# Fitting a minibinder to the phosphatase NudJ

NudJ is a Nudix-family phosphatase from Gammaproteobacteria. The site in question spans a helix, the strands beside it and a neighboring loop, and the binder is a helical miniprotein of 63 residues.

Target sequence: MTFCPHNTVAVVVEQPAELKTPGDITQRFLIVEEISDGRQVFNQPAGHLEKGETLLQAALRETLEETAWQISLTGCLGQYQYTSPDNGECYLRTCFVGRALSHDPALKLDADIVQTHWLSQQELQQRQAELRSPLVMQVINDYLQGRVYPLNSVQHID

Starting binder: MTEKERLRRRAQLALLTLVQLEVDGRSTPKTEAAKQAVLRWFRDNGFADISEASYQRAIERLR

In silico complex, binder last:
Amino acid sequence: MTFCPHNTVAVVVEQPAELKTPGDITQRFLIVEEISDGRQVFNQPAGHLEKGETLLQAALRETLEETAWQISLTGCLGQYQYTSPDNGECYLRTCFVGRALSHDPALKLDADIVQTHWLSQQELQQRQAELRSPLVMQVINDYLQGRVYPLNSVQHID
Amino acid sequence: MTEKERLRRRAQLALLTLVQLEVDGRSTPKTEAAKQAVLRWFRDNGFADISEASYQRAIERLR
Repeated sequence: MTFCPHNTVAVVVEQPAELKTPGDITQRFLIVEEISDGRQVFNQPAGHLEKGETLLQAALRETLEETAWQISLTGCLGQYQYTSPDNGECYLRTCFVGRALSHDPALKLDADIVQTHWLSQQELQQRQAELRSPLVMQVINDYLQGRVYPLNSVQHID
Repeated sequence: MTEKERLRRRAQLALLTLVQLEVDGRSTPKTEAAKQAVLRWFRDNGFADISEASYQRAIERLR
């Protein structure tokens, strides 16, 4: 029997200064509110690697599809392994850092996406019971601690 | 989703991949030609809000 974890990506995108009120120094992050297994949960833009794409391409795709934000990747937070206590499924998640380029208002989001938010660490903590998994907060904490590796720590070999 | 909407999203993802290469300093003549082909597709299909100018503004924001 072959063990096959969910191969996924996620992206931390910090709110750009252009979207902030002048003088606002609060760091806020792009968060997706979505329906998962019948309940609303909060997560980074995230999803499964698909056949034929690189991890970086999957990160760009998931962010665009779930939030309508066009981004570029600037770094990597690493891989996070998590086994869900609810169903025993193992997730192997490669987390990137992205910089917001532009929002595409013409793009229609998937039906499971309720809306997107720019939320602070504190606002996420207040919603801890609604986070998709413990990875959501762990990834933000690591980002805020400066644990960012160069983007080329994740390589696609032709 | 309609076929046109699906093709638009695929073209947009191709463009974002090309932006990533440019930001990383990995542009080549082939990727530049691919960028121009994708931008031409947007123009030809009525998506005027996605253009060379909007592409360059996005790149400059990152600098």

All the structures here are models, so every effect on binding is a prediction rather than a measurement.

At the outset, binder helix 1 lies across the site. Its Arg8 and Gln12 engage target Asp104, Arg9 pairs with target Glu65, and Leu13 rests against target Arg61 and Leu64. Farther along, binder Leu16 meets target Gln70, and Gln20 hydrogen-bonds to the backbone of target Leu73. From helix 3, the binder's own Arg61 and Leu62 reach the strand carrying target Arg99 and Leu101. Each round mutates the running best, initially this design.

## Helix 1 and the acidic residues facing it

The complex formed by the target and the binder bearing R9Y/L16I is likely looser than with the running best. Tyrosine cannot reproduce the salt bridge from binder Arg9 to target Glu65, and isoleucine changes the shape presented to target Gln70. The variant has no reliable placement on the target, so either could be responsible.

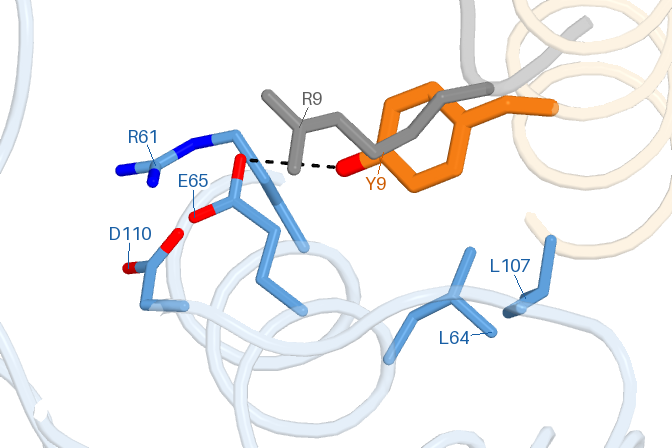
R9Y near target Leu64, Glu65 and Leu107, with the old side chain gray, the new one orange and target residues blue. Throughout, dashed lines are the polar contacts of just the one model drawn; the discussion ignores those that don't recur across predictions.

With R8K/Q12R/L13K, predicted binding gets worse. Lys8 retains the charge that pairs with target Asp104, but Arg12 replaces a neutral hydrogen-bonding group, and Lys13 brings a positive charge toward target Arg61 and Leu64, where leucine sat. Repulsion is plausible, though the modeled complex is too uncertain to show it.

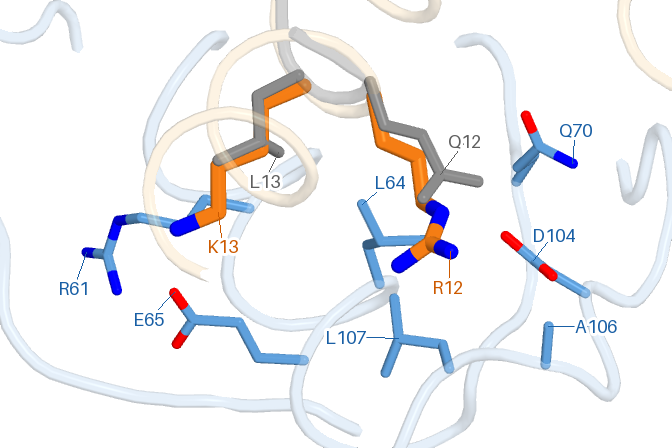
L13K and Q12R overlaid on the earlier complex, near target Arg61, Leu64 and Asp104.

The L16E/D24M variant shows poorer predicted binding and no well-defined docking. Binder Asp24 only grazes target Leu73 and Leu151, so it has little to lose. I suspect Glu16, which puts a carboxylate where leucine covered target Gln70, but the pair does not separate the effects.

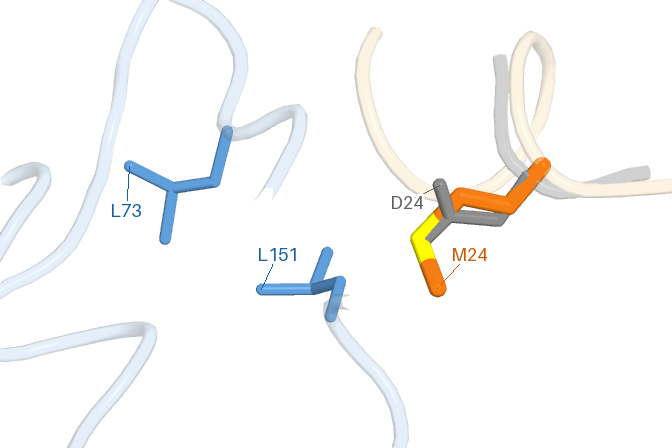
D24M overlaid on the earlier complex, beside target Leu73 and Leu151.

The binder is next altered by R8K/R9Q/Q12H, and its modeled grip loosens. Gln9 gives up the charge facing target Glu65, while both partners of target Asp104 change at once. Weaker electrostatic pairing would make sense, although the new contacts cannot be read reliably.

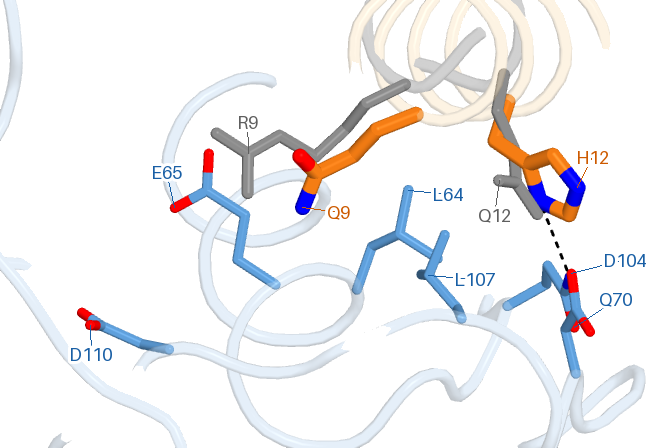
Q12H and R9Q among target Glu65, Gln70 and Asp104.

## Helix 1 between target Leu64 and Leu73

Q20R leaves the binder's predicted hold looser than that of the running best. Binder Gln20 both lies against target Leu73 and hydrogen-bonds to its backbone. Arginine can donate hydrogen bonds too, but it is longer and charged, and the variant finds no convincing fit. The geometry of the amide probably matters.

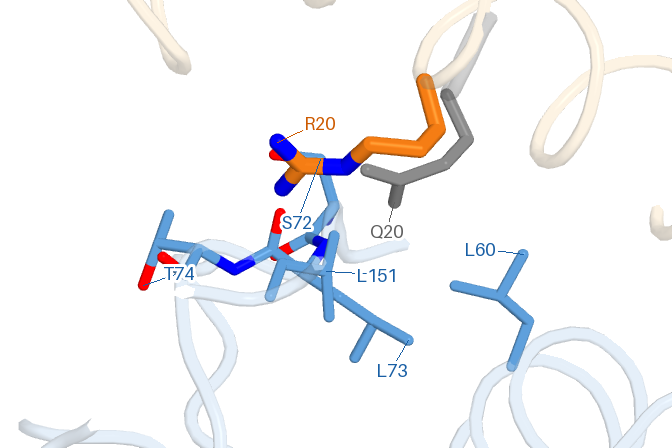
Q20R overlaid on the earlier complex, near target Ser72, Leu73 and Leu151.

The complex bearing Q12M/L13Y is also likely looser. Methionine drops the hydrogen bond to target Asp104, and tyrosine puts a ring where binder Leu13 fits against target Arg61 and Leu64. Crowding is possible, but with the docking unresolved I cannot assign the loss.

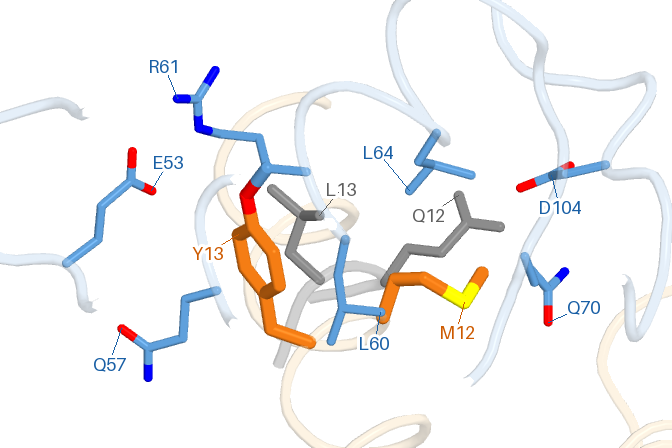
L13Y and Q12M near target Arg61, Leu64 and Asp104.

When it comes to Q20L, computed binding gets worse. Leucine might seem a natural neighbor for target Leu73, yet its side chain offers nothing to that residue's backbone. No dependable complex emerges, suggesting that nonpolar contact alone is insufficient here.

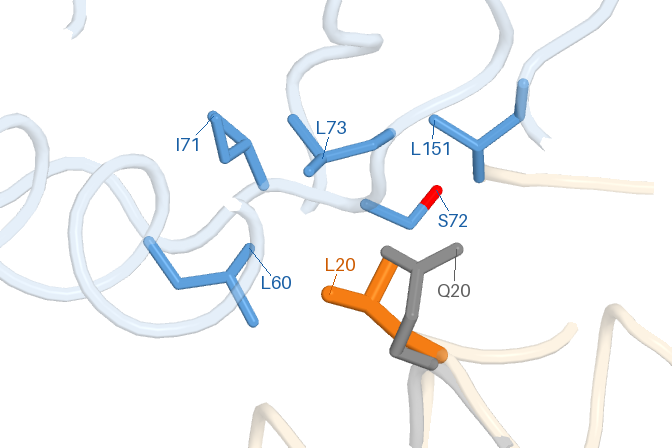
Q20L overlaid on the earlier complex, near target Leu60, Ser72 and Leu73.

The R9K/Q12V variant shows better predicted binding and becomes the running best. Binder Lys9 keeps the salt bridge to target Glu65 and adds contact with target Leu107. Val12 trades the hydrogen bond to target Asp104 for a seat against target Leu64 and Gln70. That bond is evidently dispensable, and a compact nonpolar side chain may suit the spot, though the two mutations share the credit.

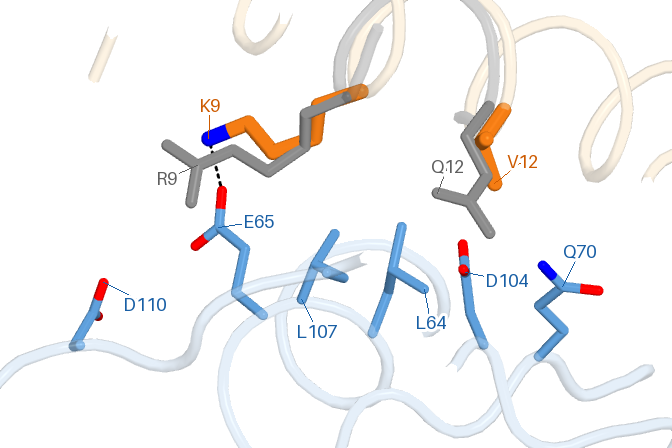
R9K and Q12V among target Leu64, Glu65, Gln70 and Leu107.

## The target's strands and the binder's helix ends

The binder is altered by V12I/Q20D/L62D, and its predicted grip loosens sharply. Ile12 enlarges the side chain facing target Leu64 and Gln70, Asp20 removes the amide at target Leu73, and Asp62 puts charge where leucine lay against target Arg99 and Leu101. Any of these could contribute, since the variant has no settled position.

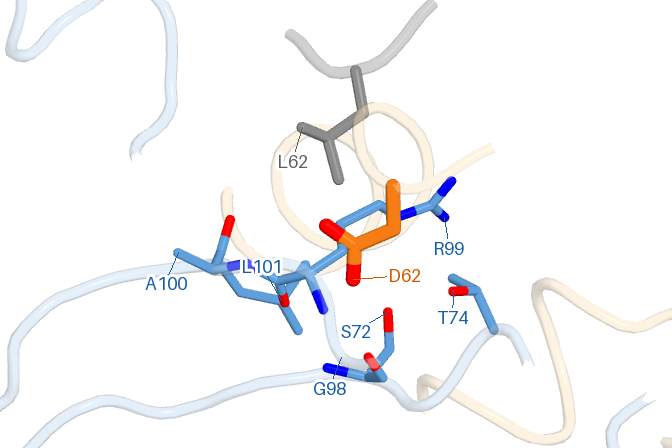
L62D overlaid on the earlier complex, near target Ser72, Arg99 and Leu101.

E5H/L62R leaves the modeled hold much looser than that of the running best. Binder Glu5 was forming a salt bridge with target Lys108, which histidine cannot replace, and Arg62 would bring positive charge alongside target Arg99. These remain suspicions, as the model cannot place the binder with any assurance.

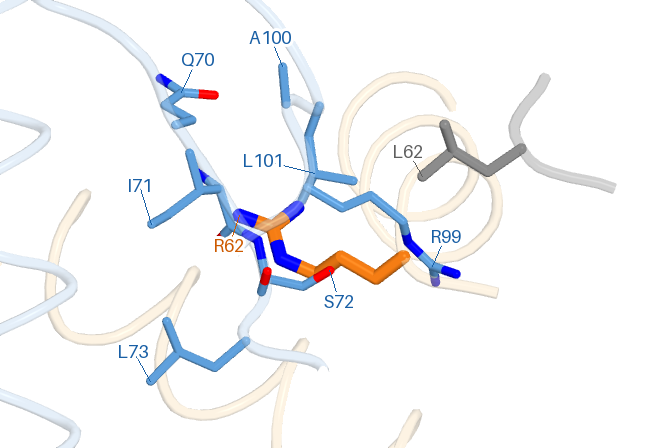
L62R overlaid on the earlier complex, near target Ser72, Arg99 and Leu101.

The complex with the binder bearing Q20M is likely far looser. Methionine is flexible and close to glutamine in size, so it might preserve the contact with target Ser72 and Leu73, but it lacks the amide that bonds to the Leu73 backbone. Docking again becomes uncertain, strengthening the case for that hydrogen bond.

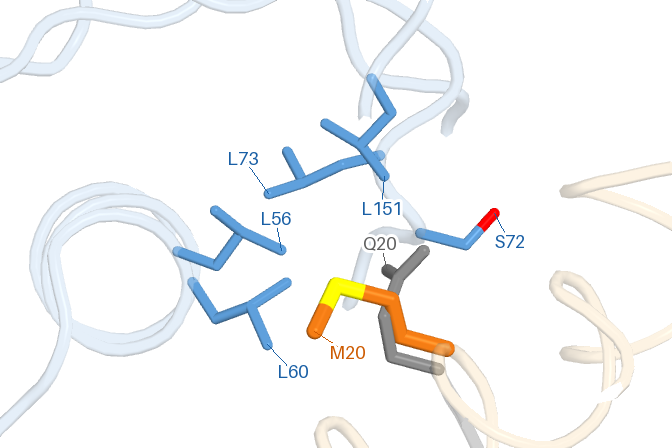
Q20M overlaid on the earlier complex, near target Leu60, Ser72 and Leu73.

With V19L/D24S, predicted binding gets better, and both mutations carry forward. Binder Leu19 just reaches target Leu101, where valine had no consistent partner, while Ser24 gives up aspartate's glancing contact with target Leu73 and Leu151. Binder Gln20 now hydrogen-bonds to target Ser72 instead of simply resting on it, although binder Arg61 comes close to the like-charged target Arg99. The direct changes are small, so the gain may reflect how the binder settles.

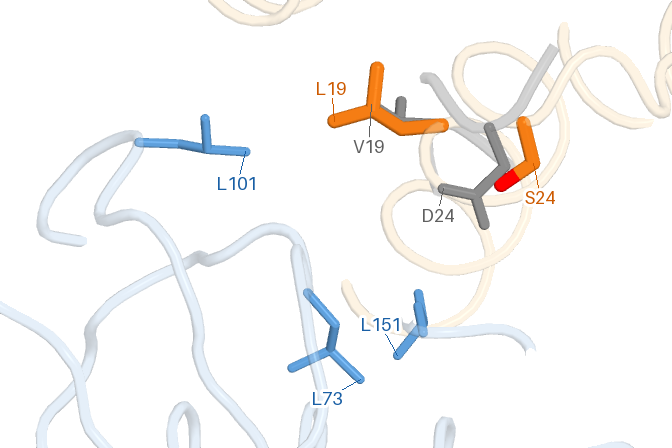
V19L and D24S near target Leu73, Leu101 and Leu151.

The R61M variant shows better computed binding and takes over as the running best. Binder Arg61 had a salt bridge to target Glu18 and hydrogen bonds to the backbone of target Ala100 and Leu101. Methionine surrenders these, keeps the main-chain bond to target Arg99 and lies against Leu101. Nonpolar contact and relief from the nearby charge of Arg99 seem to outweigh the losses in this setting.

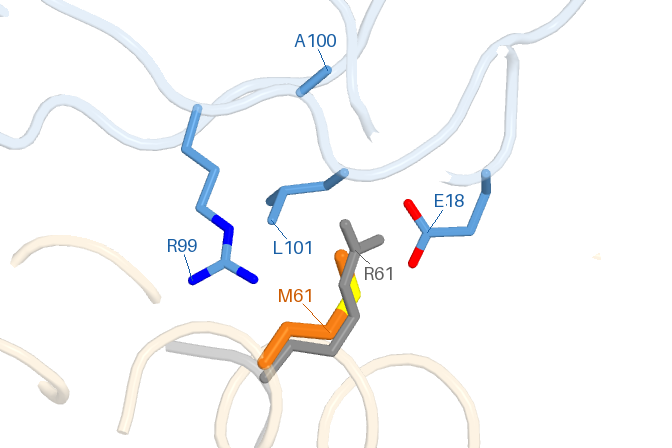
R61M beside target Glu18, Arg99, Ala100 and Leu101.

The binder is then altered by Q20Y/D49N, and its expected grip is greatly loosened. Asn49 should ease the repulsion between binder Asp49 and target Asp104, but Tyr20 replaces the amide serving target Ser72 and Leu73 with a bulky ring. There is no trustworthy complex to inspect, though the single mutations at position 20 make tyrosine the likelier cause.

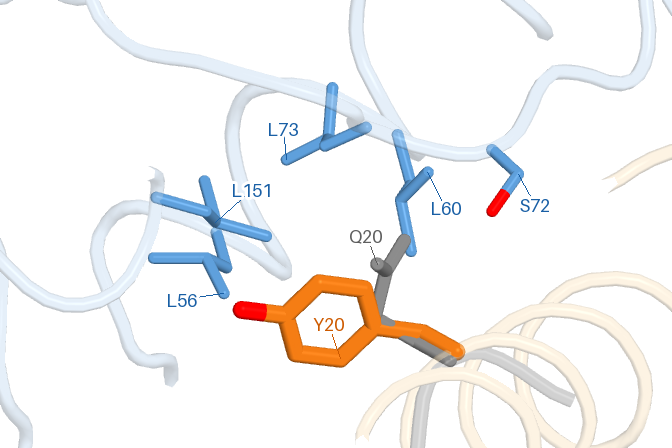
Q20Y overlaid on the earlier complex, near target Leu60, Ser72 and Leu73.

## The binder's loop and the surface around target Leu101

D49S/I50T leaves the predicted hold far looser than that of the running best. Binder Ser49 removes the like charge near target Asp104 and makes no lasting contact. Ile50 had brushed target Gln70, whereas Thr50 brushes Asp104, and binder Ala58 settles against target Leu101. These contacts do not explain so large a loss.

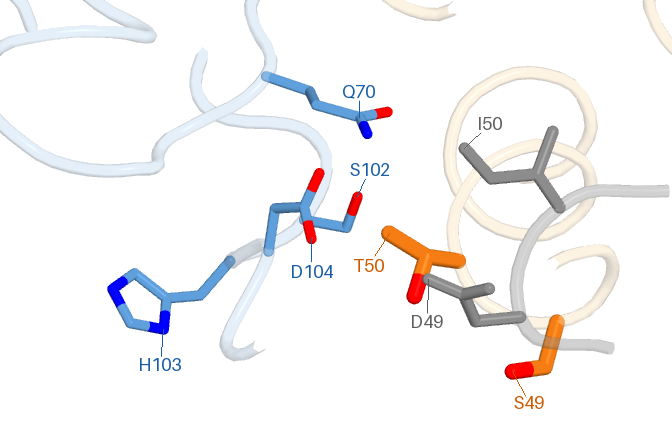
I50T and D49S near target Gln70, His103 and Asp104.

The complex bearing M1L/A58H is likely much looser. Binder Met1 has no persistent partner, while Ala58 sits at the edge of target Leu101. Histidine may be too large for that gap, but the mutations are untested separately and the binder's placement is unclear.

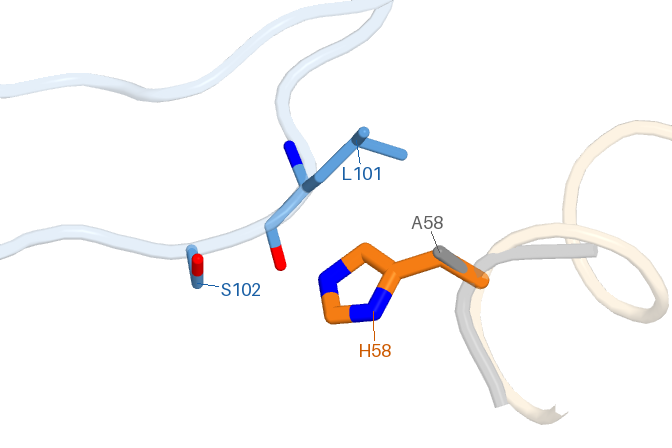
A58H overlaid on the earlier complex, beside target Leu101 and Ser102.

For D49E/M61A, modeled binding gets much worse. Binder Glu49 retains the unfavorable charge near target Asp104. Ala61 keeps the main-chain bond to target Arg99 but loses methionine's contact with Leu101, even as binder Ala58 moves against that leucine. Position 61 probably needs a long side chain, though Glu49 may also contribute.

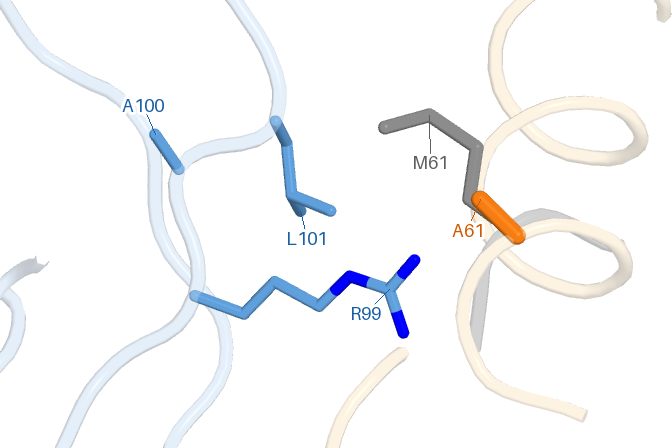
M61A beside target Arg99, Ala100 and Leu101.

The E5M/M61R/L62A variant shows better predicted binding and becomes the running best. Binder Met5 rests on target Ala106, where glutamate had by now only skimmed Lys108. The restored binder Arg61 regains its salt bridge to target Glu18 and its bonds to the Ala100 and Leu101 backbone, while also lying against Leu101.

Binder Ala62 gives up leucine's contacts with target Ser72, Arg99 and Leu101 but forms a main-chain bond to Arg99. Elsewhere, binder Leu19 settles onto target Leu101, and Gln20 loses its bond to Ser72. Arginine lost to methionine earlier, so the smaller neighbor may let it sit better, though no single mutation can claim the gain.

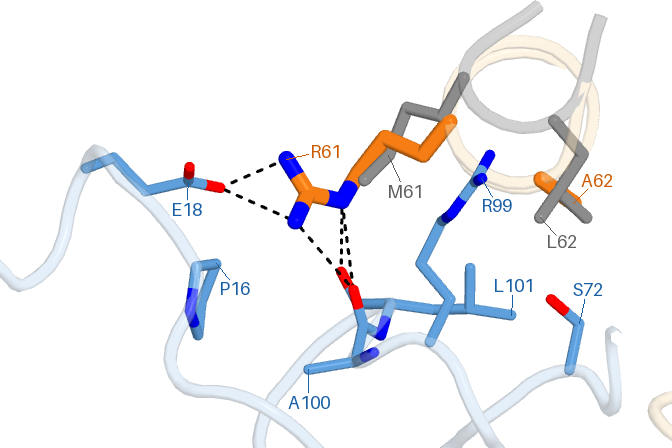
M61R and L62A near target Glu18, Arg99, Ala100 and Leu101.

The binder is altered by L16V, and its predicted grip loosens markedly. Binder Leu16 lies against target Gln70, and valine is shorter, branches closer to the backbone and is less favorable in a helix. The variant has no credible docking, suggesting that leucine's reach and shape matter beyond its hydrophobicity.

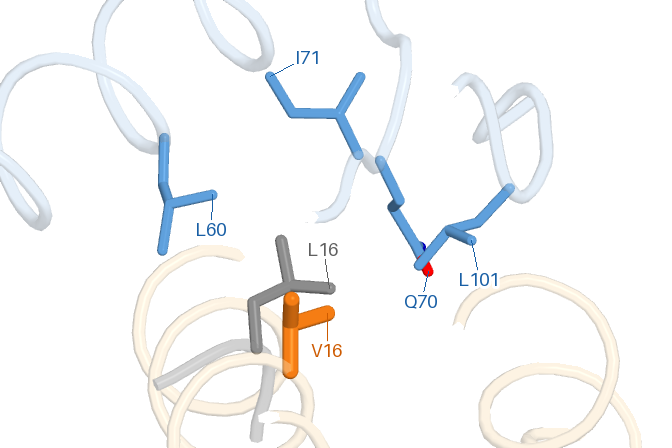
L16V overlaid on the earlier complex, near target Gln70, Ile71 and Leu101.

## What NudJ wants from a binder

The best design overall carries E5M/R9K/Q12V/V19L/D24S/L62A. It is predicted to bind far better than the start, with a confidently modeled interface.

Final binder: MTEKMRLRKRAVLALLTLLQLEVSGRSTPKTEAAKQAVLRWFRDNGFADISEASYQRAIERAR

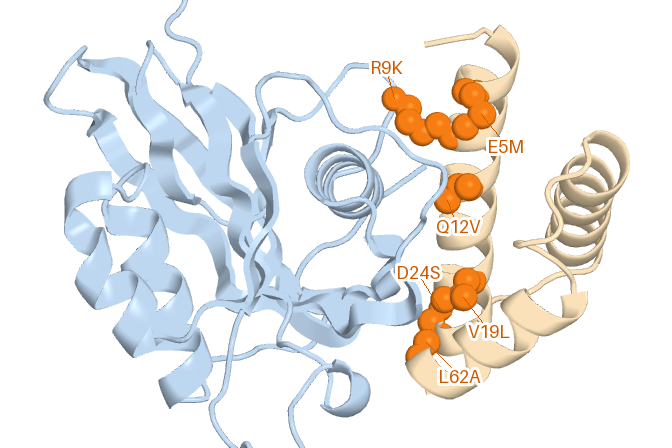
The final complex, with the target pale blue, the binder pale orange and side chains that differ from the start as orange spheres.

The predictions favor a first helix with positive charges at binder positions 8 and 9, facing target Asp104 and Glu65, followed by a nonpolar stripe. That stripe has valine at 12 and leucine at 13 and 16, covering target Arg61, Leu64 and Gln70. Glutamine at 20, bonded to the backbone of target Leu73, is the clearest preference, since arginine, leucine and methionine each lower predicted binding on their own. Binder Met5 and Leu19 add nonpolar contact with target Ala106 and Leu101, although neither is tested alone.

On helix 3, the models favor a long side chain at binder position 61 that reaches target Leu101: methionine alongside Leu62, or arginine alongside Ala62, where it also pairs with target Glu18. Main-chain bonding to target Arg99 accompanies both arrangements.

The predictions argue against replacing binder Gln20 or shortening Leu16. More tentatively, because the evidence comes from combined mutations, they disfavor charge at binder positions 13, 16 and 62, bulk at 58 and alanine at 61. Binder Asp49 remains close to target Asp104, yet no variant that changes it improves predicted binding, so an apparent charge conflict is not enough reason to alter that loop.